# Fitting a helical minibinder to a WXG100 protein

A helical surface offers a partner little enclosure. To hold on, a binder must cover exposed nonpolar groups while accommodating the charged and polar side chains among them. The target here is a WXG100 family type VII secretion target from Amycolatopsis, possibly one domain of the full protein, and the binder has 64 residues.

Target sequence: MDASPDGGTEAAATTFAARAQEATRNLYRQASGLDGGGGLGSAAEVSEVLASLRLLTENVGRSLPELGAWLERRMCAGDLPQREFDAITRSVFDAASALARAQNLTMQLSQELGAAEVASRELMA

Starting binder: MSEEDRETEEPIRSAEFYLDSLAQNLIALRAAGVGENDPTYQKLFESYQRLLKMYNRYVARRDS

Predicted starting complex, target first:
Amino acid sequence: MDASPDGGTEAAATTFAARAQEATRNLYRQASGLDGGGGLGSAAEVSEVLASLRLLTENVGRSLPELGAWLERRMCAGDLPQREFDAITRSVFDAASALARAQNLTMQLSQELGAAEVASRELMA
Amino acid sequence: MSEEDRETEEPIRSAEFYLDSLAQNLIALRAAGVGENDPTYQKLFESYQRLLKMYNRYVARRDS
């Protein structure tokens, strides 16, 4: 029998999340000069980084409701004893409500990164 | 109050907190000019509707 037709084993959501973590860690190392990194070279580079970070936070914010919805769907399995179902339901609600609050924070973060980007562009005039 | 009544109240409180968080996000999105044609708004609103139905069932069970 053949392998799954989706053959792409590296496209799992955890792989994408790990790559985002690695990329942002490398940004920190570059900007701070750790391990001989070059730092940031100009106000234009800072502005471009801020624009990319703004888009990154918006994408994080879009992903959080999807994770919350996935957790909600797990509550629909109905064979558990009532006490265990209530405990699972509480945990799902608590996790999903933390994700909802996180999504609000990403909206605020995106706004502040946009303000920083706009202000930093004035340094280039 | 029985132990089962307390155990039922915990999911109800968590659901109320989640409903409030979703409502705050929908309000914040509308204040930012993001409305019902946006996929993120739509996803949050669908979650709110589903949670409200589940919440109402929990409250009805508690009260019956």

All structures and shifts in binding described here come from computation, not experiment. Each trial is compared with the parent, the best design up to that point. The starting binder has no reliably modelled position on the target.

Trial 1. If the binder takes glutamine in place of Glu10 and aspartate in place of Asn25, its complex is predicted to form less readily. The changes remove one negative charge from the first helix and add another. Neither version docks convincingly, so contacts cannot explain the loss.

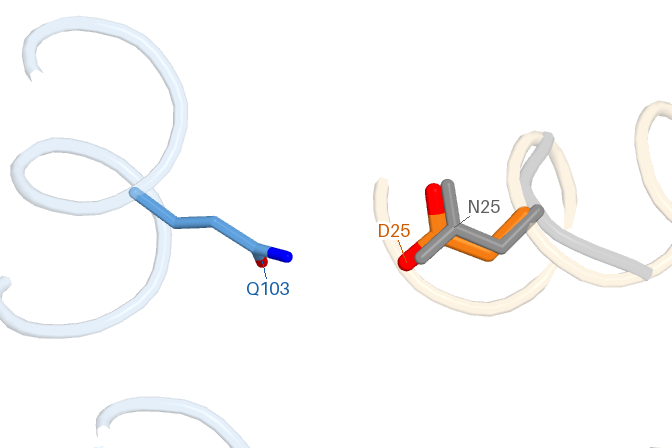
Aspartate for binder Asn25 near target Gln103, with the old binder overlaid on the new pose; close-ups show old side chains gray, new ones orange and target residues blue. In every panel, a dashed line is a polar contact in that particular model; a bond that most other predictions lack is treated as absent in the text.

Trial 2. The variant with arginine in place of Phe17 and lysine in place of Arg50 behaves in the model much like the parent. One change trades an aromatic ring for a charge, while the other preserves a charge on the second helix. Placement remains uncertain, and the parent is retained.

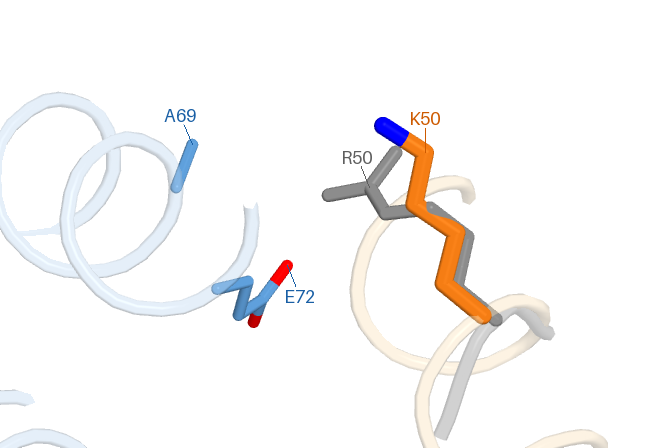
Lysine for binder Arg50, with target Ala69 and Glu72.

Trial 3. With glutamine in place of Tyr18 and asparagine in place of Arg61, predicted binding weakens. Amides replace a ring on the first helix and a positive charge on the second, but there is no dependable interface to show which matters.

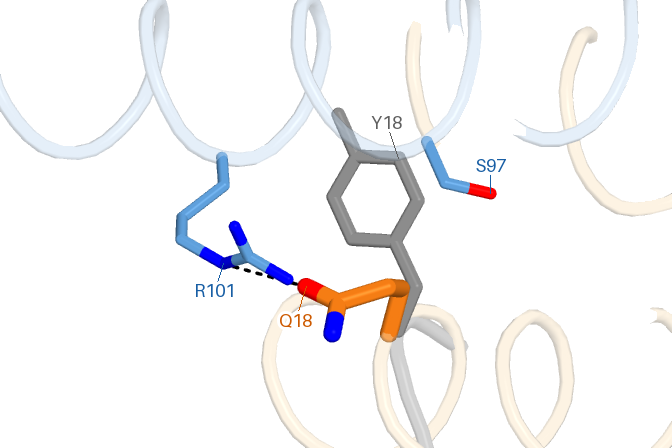
Glutamine for binder Tyr18 near target Ser97 and Arg101, with the old binder superimposed on the new pose.

Trial 4. Introduced into the parent, tryptophan in place of Phe17 and phenylalanine in place of Tyr18 produce a computed loss in binding. Both positions stay aromatic, although one grows and the other loses its hydroxyl. The binder's orientation is still unresolved.

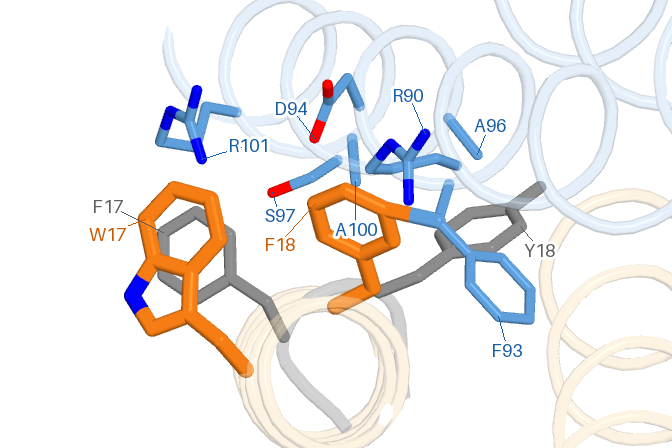
Tryptophan for binder Phe17 and phenylalanine for Tyr18, with target residues including Phe93, Ser97 and Arg101.

Trial 5. The variant with phenylalanine in place of Ser14 and methionine in place of Tyr18 is expected to bind less tightly than the parent. These positions lie a helical turn apart, and making both nonpolar yields no defined contacts to interpret.

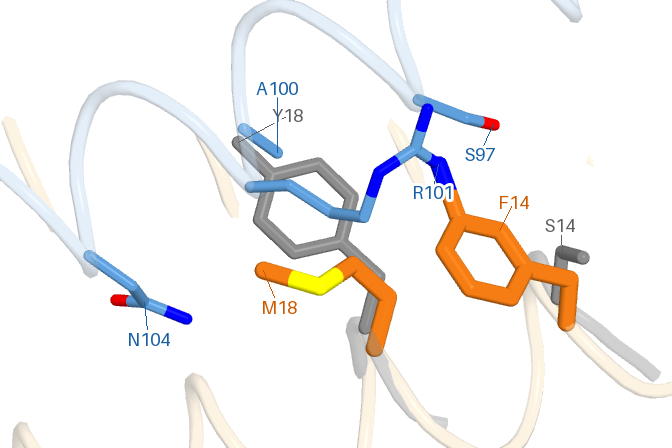
Phenylalanine for binder Ser14 and methionine for Tyr18, with target Ser97, Ala100, Arg101 and Asn104 and the old binder overlaid on the new pose.

Trial 6. The model estimates that phenylalanine in place of Tyr18 and tyrosine in place of Arg50 diminish binding. Removal of the Tyr18 hydroxyl is shared with trial 4, but the accompanying change and uncertain docking leave the cause open.

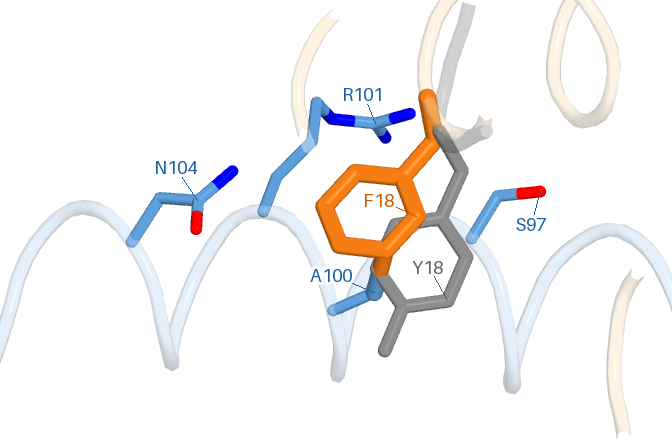
Phenylalanine for binder Tyr18 near target Ser97, Ala100, Arg101 and Asn104, with the old binder laid over the new pose.

Trial 7. If the binder takes glutamate in place of Pro11 and aspartate in place of Asn25, the modelled complex forms less readily. The first helix becomes more acidic and still finds no clear seat. Both trials containing Asp25 lose ground, though neither tests it alone.

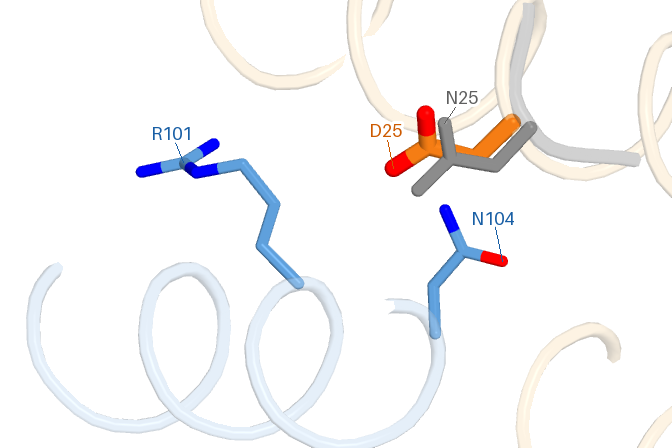
Aspartate for binder Asn25 near target Arg101 and Asn104, with the old binder superimposed on the new pose.

Trial 8. The variant with aspartate in place of Glu10 and glutamate in place of Tyr18 is predicted to be a poorer binder. One acid shortens and another replaces a ring, again without trustworthy contacts to explain the result. The starting design remains the parent.

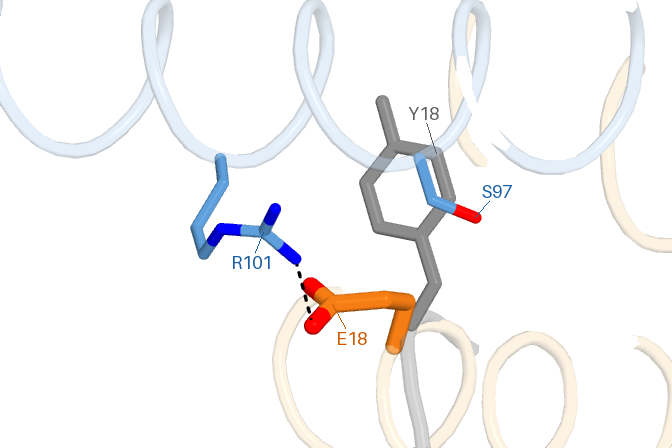
Glutamate for binder Tyr18 near target Ser97 and Arg101, with the old binder overlaid on the new pose.

Trial 9. With alanine in place of Ser21 and arginine in place of Lys43, predicted binding improves, and a well-defined complex emerges. Ala21 just grazes the target's Ser97, Ala100 and Arg101. Arg43 lies against target Pro65, Glu66 and Ala69 and forms a salt bridge with Glu66, despite the like charge of Arg73 nearby. Alanine favors helices, and arginine offers a broader charged group than lysine, so either could contribute. This variant becomes the parent.

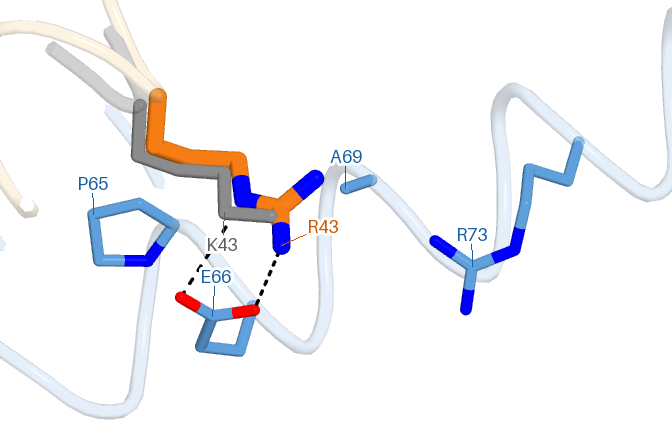
Arginine for binder Lys43, with target Pro65, Glu66, Ala69 and Arg73.

Trial 10. Introduced into the parent, asparagine in place of Pro11 and arginine in place of Tyr18 produce a large predicted loss in binding. In the parent, Pro11 rests on target Asp86, while Tyr18 hydrogen-bonds to target Glu72 and packs against it, Phe93, Ala96, Ser97 and Ala100. The variant no longer docks reliably. A flexible, charged arginine is probably a poor substitute for a ring over this largely nonpolar patch, although Asn11 may share the blame.

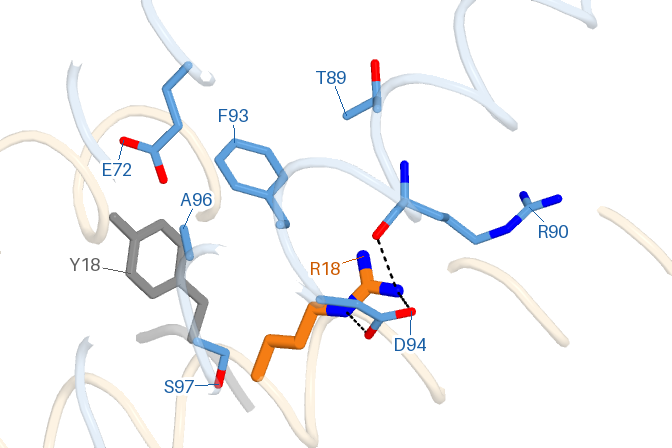
Arginine for binder Tyr18, with target residues including Glu72, Phe93, Ala96 and Ser97.

Trial 11. The variant with leucine in place of Pro11 and valine in place of Leu44 should, by prediction, bind far more tightly than the parent. Where proline meets only target Asp86, leucine also reaches Thr89, Arg90 and Phe93. Val44 keeps its predecessor's contact with target Pro65, while binder Tyr18 slips off Ala100. Leucine's wider nonpolar coverage and better helix geometry offer a plausible explanation, though the changes are not separated. Both are carried forward.

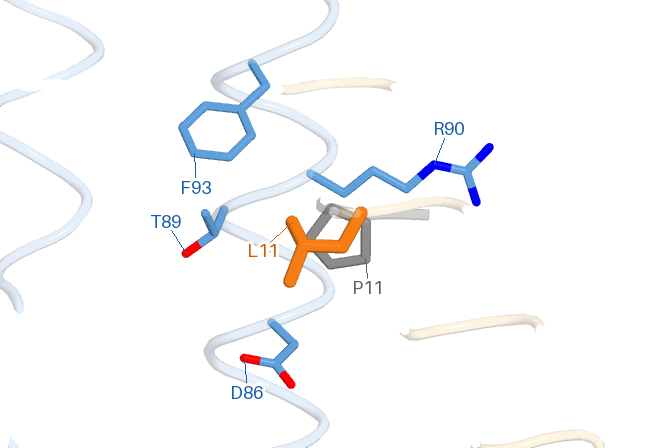
Leucine for binder Pro11, with target Asp86, Thr89, Arg90 and Phe93.

Trial 12. The model estimates that aspartate in place of Tyr18 and threonine in place of Arg61 sharply diminish binding. The parent's Tyr18 packs on the target and hydrogen-bonds to its Glu72, and Arg61 forms a salt bridge with target Asp86. Aspartate could repel Glu72, and threonine cannot supply arginine's charge. Either may explain why the variant has no settled position.

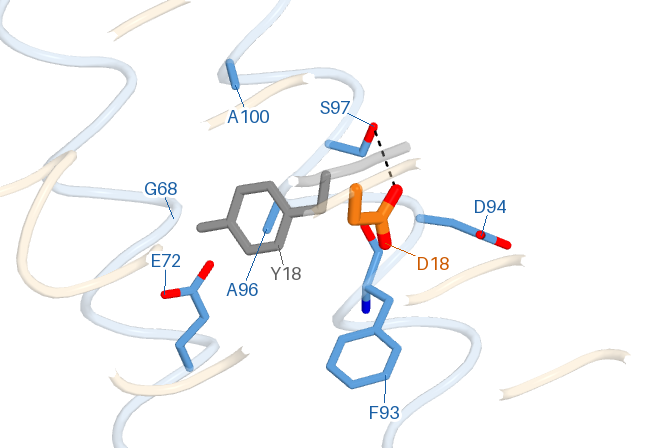
Aspartate for binder Tyr18, with target residues including Glu72, Phe93 and Ala96.

Trial 13. If the binder takes histidine in place of Ala21 and leucine in place of Ala28, its complex is expected to form less readily. His21 presses on target Arg101, which alanine only brushes, and Leu28 meets the same Met107 as Ala28. Binder Ser14 gains a hydrogen bond to Arg90 and Phe17 contacts Ser97, but Asn25 loses its hydrogen bond to target Asn104. The larger side chains may nudge the first helix into a poorer fit.

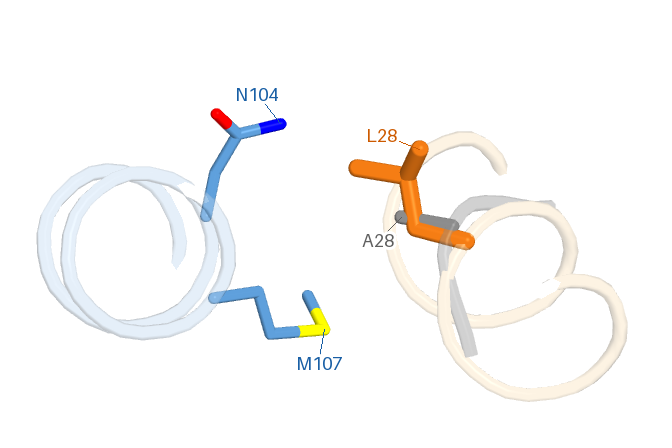
Leucine for binder Ala28, with target Asn104 and Met107.

Trial 14. The variant with leucine in place of Ala21 and lysine in place of Val44 behaves in the model as a severely compromised binder. The parent's light contact at position 21 and its valine packing on target Pro65 give way to uncertain docking. Leucine may crowd position 21, as histidine perhaps does, while lysine brings charge to a nonpolar contact.

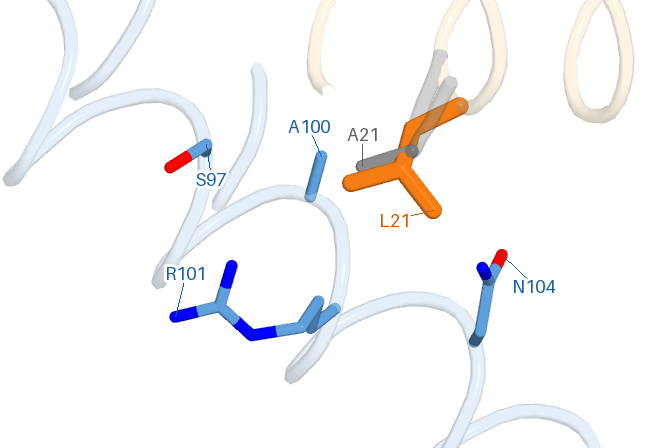
Leucine for binder Ala21, with target Ser97, Ala100, Arg101 and Asn104.

Trial 15. With isoleucine in place of Leu51 and leucine in place of Tyr58, computed binding improves. Both positions keep contact with target Phe93; Ile51 adds Glu72, and Leu58 gives up Thr89. Binder Tyr18 regains Ala100, and Arg50 settles against Glu72, close to the like-charged Arg73. Meanwhile, binder Glu7 and Glu10 lose salt bridges to Arg83 and Arg90, and Ser14 loses a hydrogen bond to Asp94. Better packing around Phe93 and Glu72 may outweigh those polar links. This variant becomes the parent.

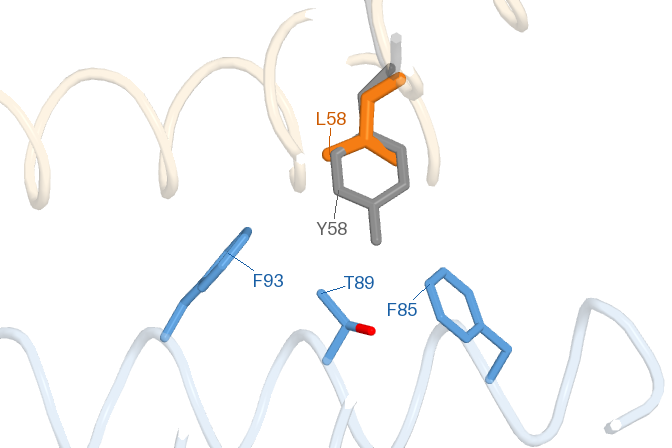
Leucine for binder Tyr58, with target Phe85, Thr89 and Phe93.

Trial 16. Introduced into the parent, alanine in place of Val44 and asparagine in place of Arg61 produce a large computed loss in binding. Val44 covers target Pro65, and Arg61 rests on Gln82 and pairs with Asp86; neither replacement holds a lasting contact. Binder Tyr18 shifts from Ala100 to Phe93, Asn25 stops packing on Met107, and Arg43 stops packing on Glu66. The links from Glu10 to Arg90 and Ser14 to Asp94 return without compensating. Shortening both side chains probably loosens the second helix at each end.

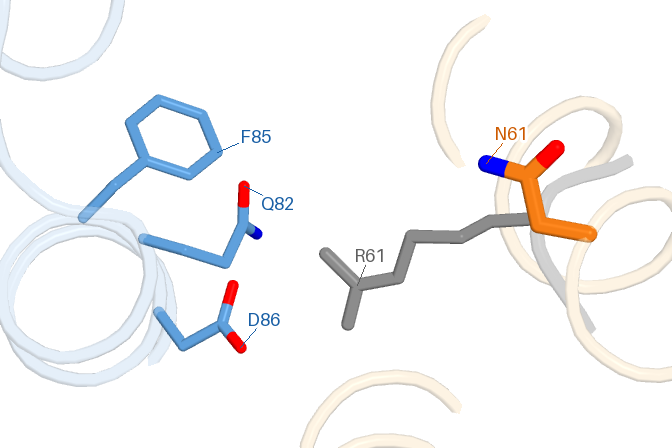
Asparagine for binder Arg61, with target Gln82, Phe85 and Asp86.

The best design is that of trial 15, which carries Leu11, Ala21, Arg43, Val44, Ile51 and Leu58. It has a confidently modelled interface and is predicted to bind far better than the starting design.

Final binder: MSEEDRETEELIRSAEFYLDALAQNLIALRAAGVGENDPTYQRVFESYQRILKMYNRLVARRDS

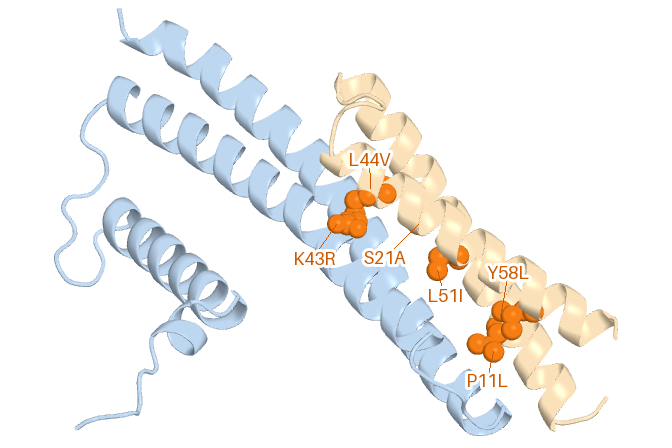
The final complex, with the target pale blue, the binder pale orange and side chains that differ from the start as orange spheres.

For this target, the predictions favor close packing around Phe93, supplied by binder Leu11, Ser14, Ala15, Ile51, Met54 and Leu58. They favor tyrosine at binder position 18, whose ring covers target Ala96, Ser97 and Ala100 and whose hydroxyl can bond to Glu72. Binder Asn25 hydrogen-bonds to target Gln103 and the Ala100 backbone, and joins Ala28 and Leu29 against Met107. Along the second helix, binder Val44 provides a branched nonpolar contact with target Pro65, Ser47 hydrogen-bonds to Glu72, and Arg43, Arg50 and Arg61 pair with target Glu66, Glu72 and Asp86, respectively.

The predictions disfavor replacing binder Tyr18, making position 25 acidic, adding bulk at 21, putting a charged or very small residue at 44, and removing the long positive side chain at 61. Because every trial pairs its changes, each of these preferences remains an inference.